The target is spore photoproduct lyase from Bacillales.

Target sequence: MKPFLPNLVYFEPGTSLFEERIEAAHKVARANYPLGFIVAPIYMHEGREEGYRELFERLYNVLKNTPLSNLSFELIQHRFTKPAKKVIQQRYPNTKPEMDGEKRKYKWGRYGIGKYVYQKDDAKVLEEMIKGYIYEYFPEVEMQYFT

Starting minibinder: QSSSFFENFIFLFIYSRKNRVEALKVFIEQFEELIKNLPEPSEEAEEFLEELKELLRDREERRSR

Here is the predicted structure of the unmutated complex.
């Protein structure tokens, strides 16, 4: 028996097997069901911009000949707590600057636990860049969320 | 030796529902299963999973009011 949508896949930029993993999206689109994607975490590091463009280009190549109904994307940015930062840095000392608290905005969580998110200016640049890629390949997109 | 779990992969969750709360719930379930089956534990991935669960709780509470 074959698993059905929804499916979690991962994309390793430059690999050749991604399209096989997203064939289920093509089947949903051909059946005229609403099609949605979550891309998470949105993670900023040198060279990642081209990886995001490649992701959407390859999604487009799979879906371009299929009517898309109620297409939506949700983009969830990377976030962590202050205690988790300490643990991560102790275990992964080569962590890139994206985990640097000085480059992140500290934000109070729901239960009084603070969280690190991208600074507002950096988040806006990241949001506009990724939404720009989405609109380039999927001008019919109905809803996009950047969380 | 890798520097960050998320540096190497972009995760894409594909769904066919209009309900964002249900979509996030299923994404979390599948992400949790993926990270439980990693050859080596990733505290970075586990922490992001917990952040996703908090986001889900927040969305569920907003819907119930």
């Amino acid at each position: 028996m074959k698993p059905f949508l929804p499916n979690l896949v991962y994309f390793e930029p430059g690999t050749s097997l991604f399209e096989e993993r997203i064939e289920a999206a093509h089947k949903v689109a051909r059946a005229n069901y609403p099609l949605g994607f979550i891309v998470a975490p949105i993670y900023m590091h040198e060279g990642r911009e081209e990886g995001y463009r490649e992701l959407f280009e390859r999604l487009y190549n799979v879906l371009k000949n299929t009517p898309l109904s109620n297409l939506s994307f949700e983009l969830i940015q990377h976030r962590f707590t202050k205690p988790a930062k300490k643990v991560i840095q102790q275990r992964y000392p080569n962590t890139k600057p994206e985990m640097d608290g000085e480059k992140r905005k500290y934000k109070w969580g729901r239960y009084g636990i603070g969280k690190y998110v991208y600074q507002k200016d950096d988040a806006k640049v990241l949001e506009e860049m990724i939404k720009g890629y989405i609109y380039e390949y999927f001008p019919e997109v109905e809803m996009q969320y950047f969380t | 030796q890798s520097s960050s779990f998320f540096e190497n992969f972009i995760f894409l969750f594909i769904y066919s529902r209009k309900n964002r709360v249900e979509a996030l719930k299923v994404f979390i379930e599948q992400f949790e299963e993926l990270i439980k089956n990693l050859p080596e534990p990733s505290e970075e991935a586990e922490e992001f999973l917990e952040e996703l669960k908090e986001l889900l709780r927040d969305r569920e509470e907003r819907r119930s009011r």

All structures and effects described here are predicted, and none comes from a binding measurement.

## Variant 1

R20E, in the binder's first helix, has lower predicted affinity than the starting design, which is the initial reference. R20 forms a salt bridge with target E74 and lies against target Y145. Glutamate keeps neither contact, plausibly because it is shorter and shares the charge of E74.

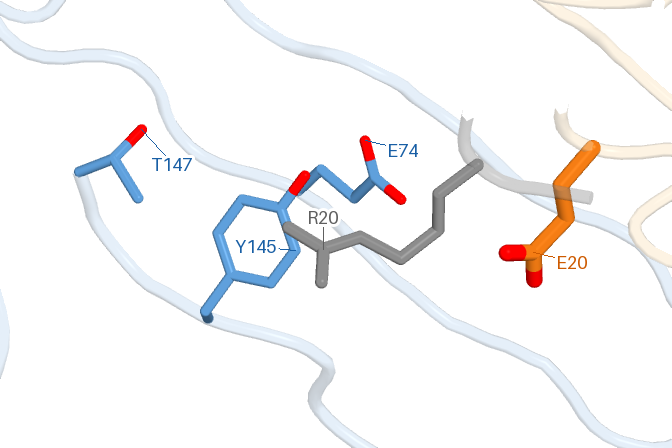
R20E near target E74, Y145 and T147, with the old side chain gray, the new one orange and target residues blue. Throughout, dashed lines are the polar contacts of just the one model drawn; the discussion ignores those that don't recur across predictions.

## Variant 2

With R20M, predicted affinity is much lower. Methionine touches target E74 but cannot form the salt bridge, and it loses Y145. Both replacements suggest that the positive charge matters, although the contacts leave unclear why methionine fares worse than glutamate.

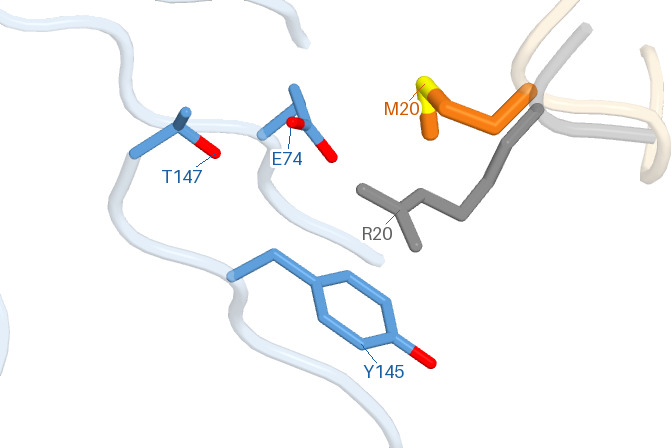
R20M with target E74, Y145 and T147.

## Variant 3

I14V/R20H/L52I gives much lower predicted affinity. In the reference, I14 on the binder's strand meets target I22, A25 and F37, while L52 in the second helix meets target I76. The variant cannot be placed reliably on the target, so its contacts are unknown and no single edit can be blamed.

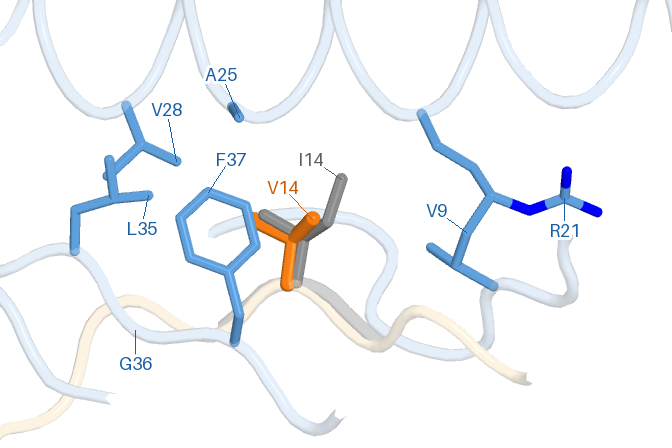
I14V with target V9, A25 and F37.

## Variant 4

Predicted affinity is far lower for E7W/L55W. In the binder's N-terminal loop, W7 gives up a salt bridge with target K96 and rests on Y43 and P97. In the second helix, L55 sits against target I76 and T147, whereas W55 only grazes E74 and T147. The lost charge pair or poorly fitting bulk could be responsible.

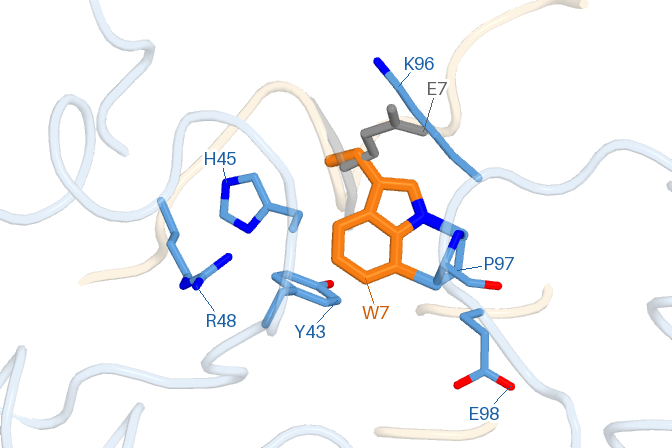
E7W with target Y43, K96 and P97.

## Variant 5

F6W/E7D, both in the N-terminal loop, lowers predicted affinity. W6 keeps target P41 and gains P97 and a backbone hydrogen bond to Y43, but loses H78 and R48. D7 still touches target K96 without forming the salt bridge, perhaps because aspartate is too short.

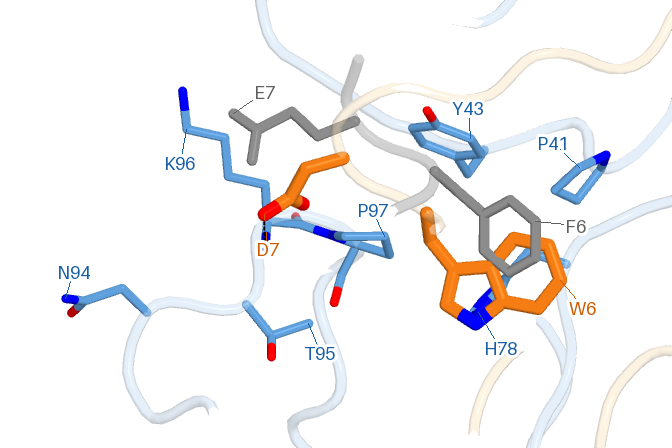
F6W/E7D with target P41, Y43, H78, K96 and P97.

## Variant 6

For I10F/F27N, predicted affinity is much lower. Strand residue I10 normally pairs with the backbone of target F11 and nestles against G51 and Y52, while F27 in the first helix covers target L8, I38 and A40. No trustworthy pose emerges. Crowding at binder position 10 and lost hydrophobic surface at 27 are both possible causes.

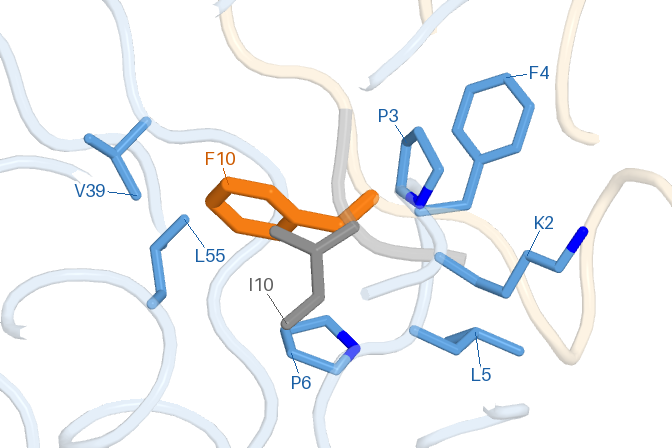
I10F with target P6, V39 and L55.

## Variant 7

I10M leaves predicted affinity essentially unchanged, and the reference stands. Methionine preserves the backbone pairing with target F11 and the contact with Y52, though not those with R48 and G51. A flexible hydrophobic side chain appears to be tolerated here.

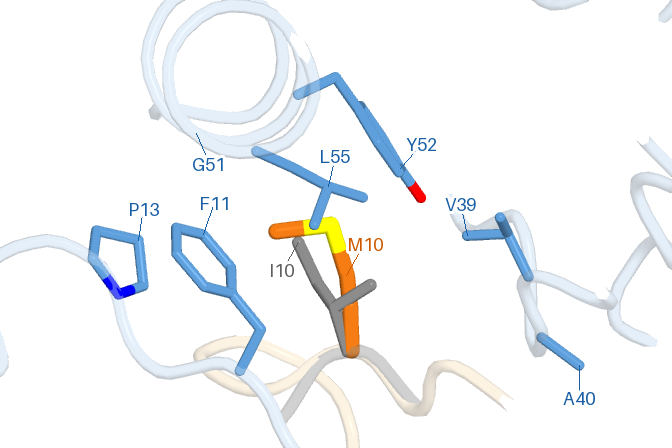
I10M with target F11, G51 and Y52.

## Variant 8

E43P, early in the binder's second helix, raises predicted affinity and becomes the reference. A salt bridge with target R91 gives way to contacts with I88 and Y92. Proline often suits the start of a helix, and its nonpolar ring may fit this patch better than a carboxylate.

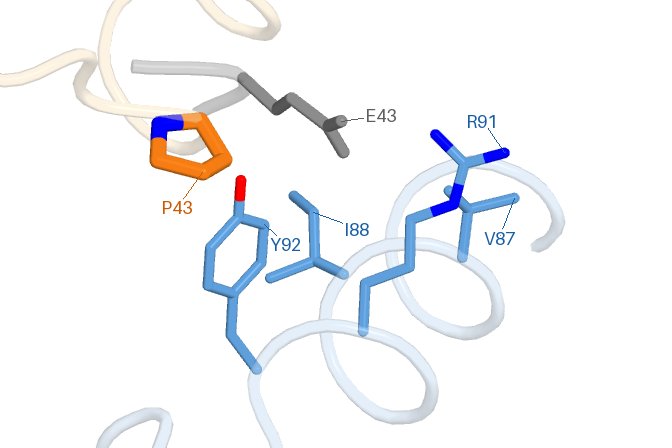
E43P with target I88, R91 and Y92.

## Variant 9

E7R/Y15P/D58E has lower predicted affinity than the new reference. The pose shifts, R7 pairs with target E12, and E58 in the second helix bridges to target K115 instead of R110. On the strand, P15 loses the backbone bond to target G36 and the contacts with F37 and I38. Proline has no amide hydrogen to donate, which may disrupt the pairing.

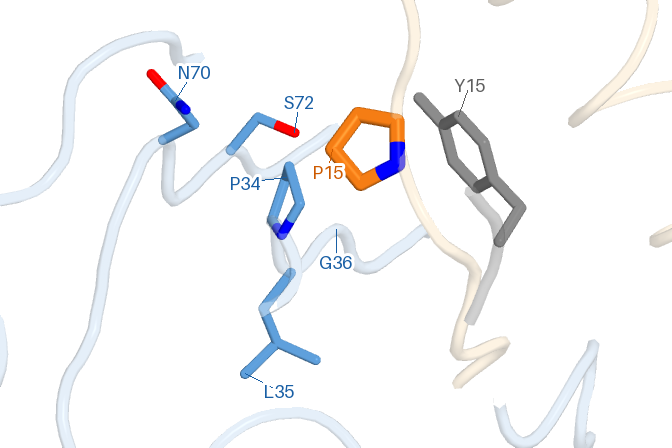
Y15P with target P34, L35 and G36, the old binder laid onto the new pose.

## Variant 10

Predicted affinity is far lower with N37L/R59T. Position 37, in the binder's first helix, makes no lasting target contact before or after. T59, in the second helix, loses the arginine's salt bridge to target E74. That loss is the likelier cause, though it is not tested alone.

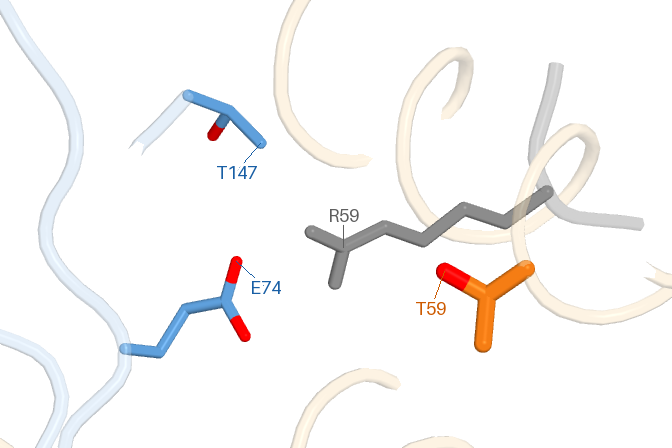
R59T with target E74 and T147.

## Variant 11

Y15F makes little difference to predicted affinity and is not carried forward. Phenylalanine retains the backbone bond to target G36 and lies over G36, F37 and I38 as tyrosine does, suggesting that the hydroxyl is dispensable.

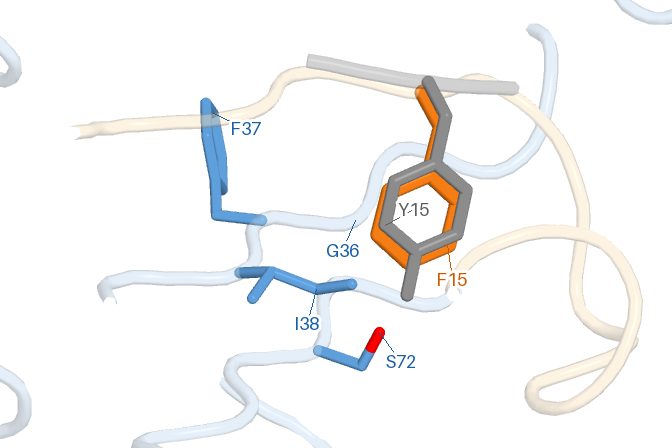
Y15F with target G36, F37, I38 and S72.

## Variant 12

S2W/P43I results in lower predicted affinity. Near the binder's N-terminus, W2 gains contacts with target Y92, T95 and P97, while I43 keeps target I88 but loses Y92. The added surface may fail to make up for losing the proline, although the edits are not separated.

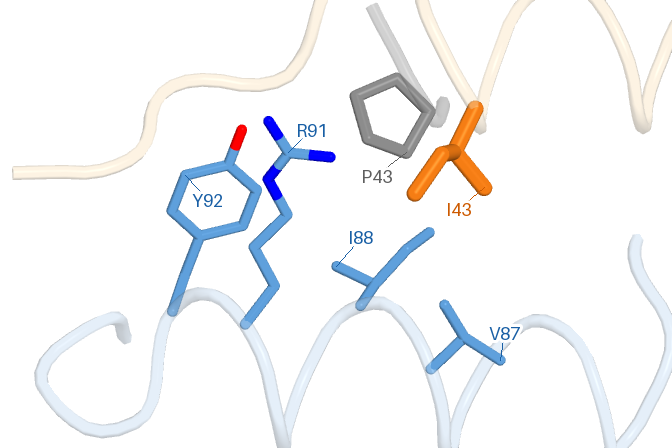
P43I with target I88, R91 and Y92.

## Variant 13

For F9R/Y15L/R57I, predicted affinity is lower. Just before the strand, R9 keeps target Y10 and gains a salt bridge with E12, and I57 in the second helix gains contact with target R110. L15 keeps its backbone bond but no longer reaches target F37 or I38, which may outweigh those gains.

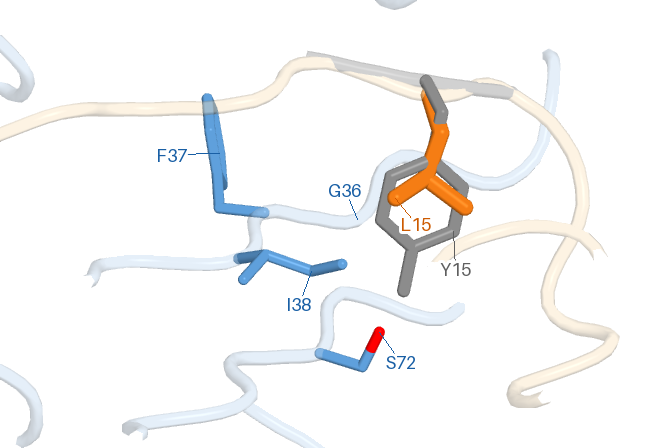
Y15L with target G36, F37 and I38.

## Variant 14

F11Q/R59L lowers predicted affinity sharply. On the binder's strand, Q11 retains backbone pairing with target A40 but loses the ring's contacts with L8 and Y10. L59 cannot form the salt bridge to target E74. Either loss could contribute.

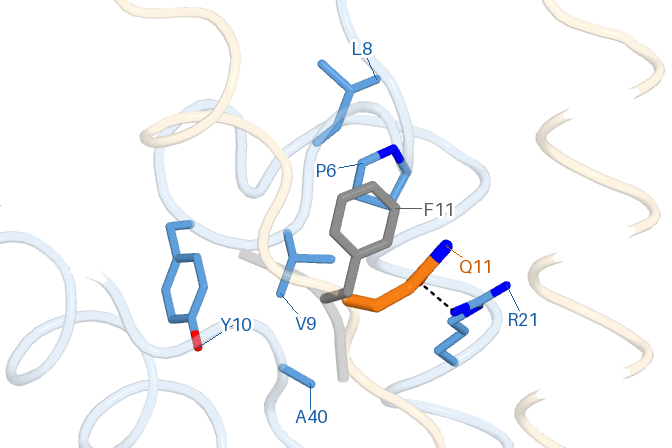
F11Q with target L8, Y10 and A40.

## Variant 15

N8H/R17H has higher predicted affinity and becomes the reference. The edits sit in the loops flanking the binder's strand. Before and after, position 8 only brushes target F11, E12 and P13, and position 17 only brushes target P34. These contacts do not explain the gain.

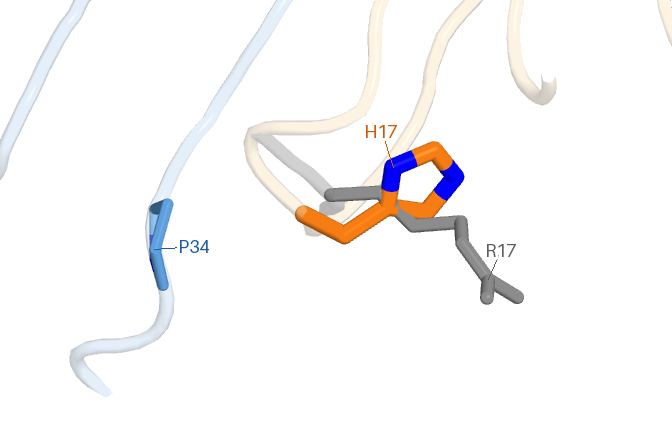
R17H with target P34.

## Variant 16

Predicted affinity is higher with F6L/E47D/L55I, and this variant becomes the reference. In the second helix, D47 gives up target F80 but adds a hydrogen bond to the T81 side chain, alongside the existing one to its backbone. L6 keeps only target P41, and I55 only target T147. The shorter acid may suit T81 better, but the gain belongs to the edits jointly.

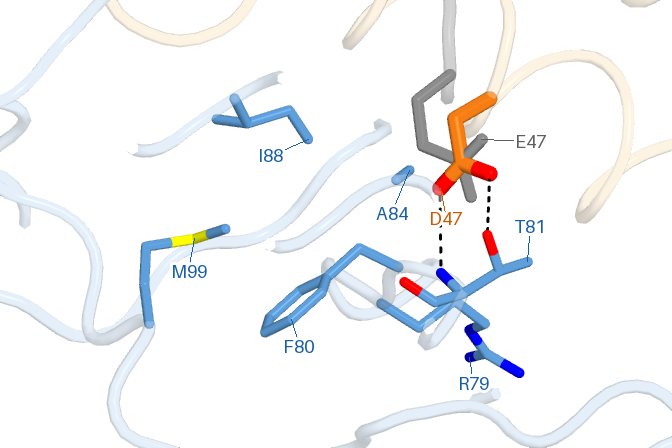
E47D with target F80, T81 and A84.

## Variant 17

With Y15W, predicted affinity is lower. Tryptophan preserves the backbone bond to target G36 but loses the side-chain contacts with G36, F37 and I38. Since phenylalanine is tolerated, the site seems to fit a single aromatic ring better than the larger indole.

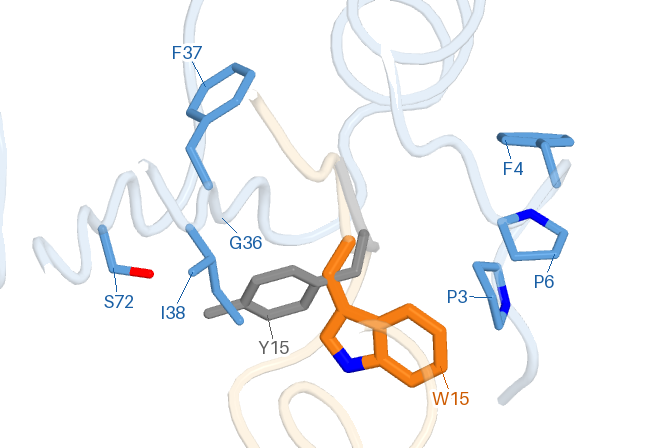
Y15W with target G36, F37 and I38.

## Variant 18

Q1F/L52I gives much lower predicted affinity. The N-terminal F1 finds no stable partner, and I52 loses the leucine's contact with target I76. Variant 3 also carries L52I and fares poorly, which hints that leucine's shape matters here, though neither variant isolates it.

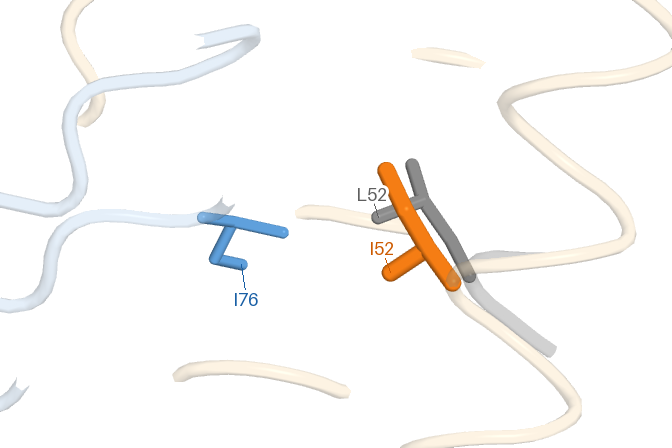
L52I with target I76.

## Variant 19

Predicted affinity is lower for Y15E/K18N. E15 stays bonded to target G36 but loses F37 and I38, again pointing to the value of the ring. In the following binder loop, N18 keeps target P34 but loses the lysine's hydrogen bond to N70.

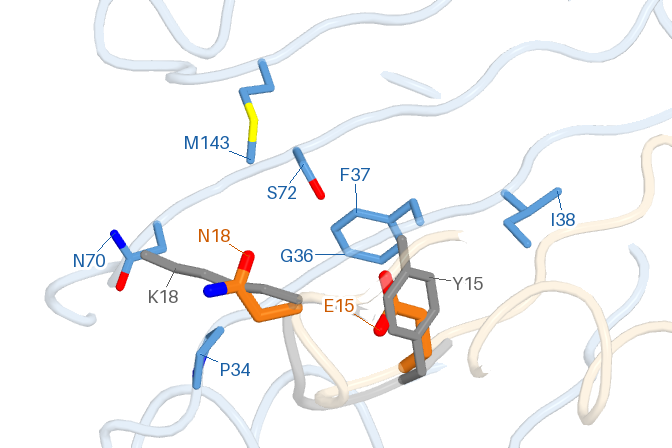
Y15E/K18N with target P34, G36, F37, I38 and N70.

## What the predictions favor

The best design is variant 16, which carries F6L/N8H/R17H/E43P/E47D/L55I. Its predicted affinity is much higher than that of the start, and its interface is modelled with confidence.

Final sequence: QSSSFLEHFIFLFIYSHKNRVEALKVFIEQFEELIKNLPEPSPEAEDFLEELKEILRDREERRSR

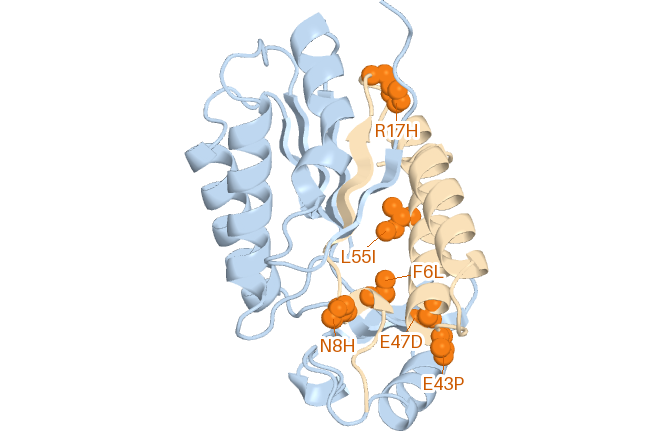
The final complex, with the target pale blue, the binder pale orange and side chains that differ from the start as orange spheres.

The predictions favor a hydrophobic strand at binder positions 10 to 15, paired by its backbone with target N7, V9 and F11 on one side and G36, I38 and A40 on the other. Binder position 10 accepts isoleucine or methionine, and position 15 prefers tyrosine or phenylalanine over target F37 and I38. Binder F11, L12, F13, I14 and F27 supply further nonpolar contact, though none is tested alone.

In the helices, the predictions favor arginine at binder position 20 facing target E74, and probably at 59 as well. Proline suits position 43 beside the target helix bearing I88 and R91. Support is less direct for leucine at 52 against target I76 and aspartate at 47 against target T81. Acidic binder residues 51, 54, 58 and 61 complement target K115 and R110 in the final model.

The predictions argue against removing the arginines near target E74 or placing tryptophan at binder position 15. Evidence from combined edits also discourages non-aromatic residues at 15, isoleucine at 52, polar replacements for binder F11 or F27, and tryptophan at 6, 7 or 55.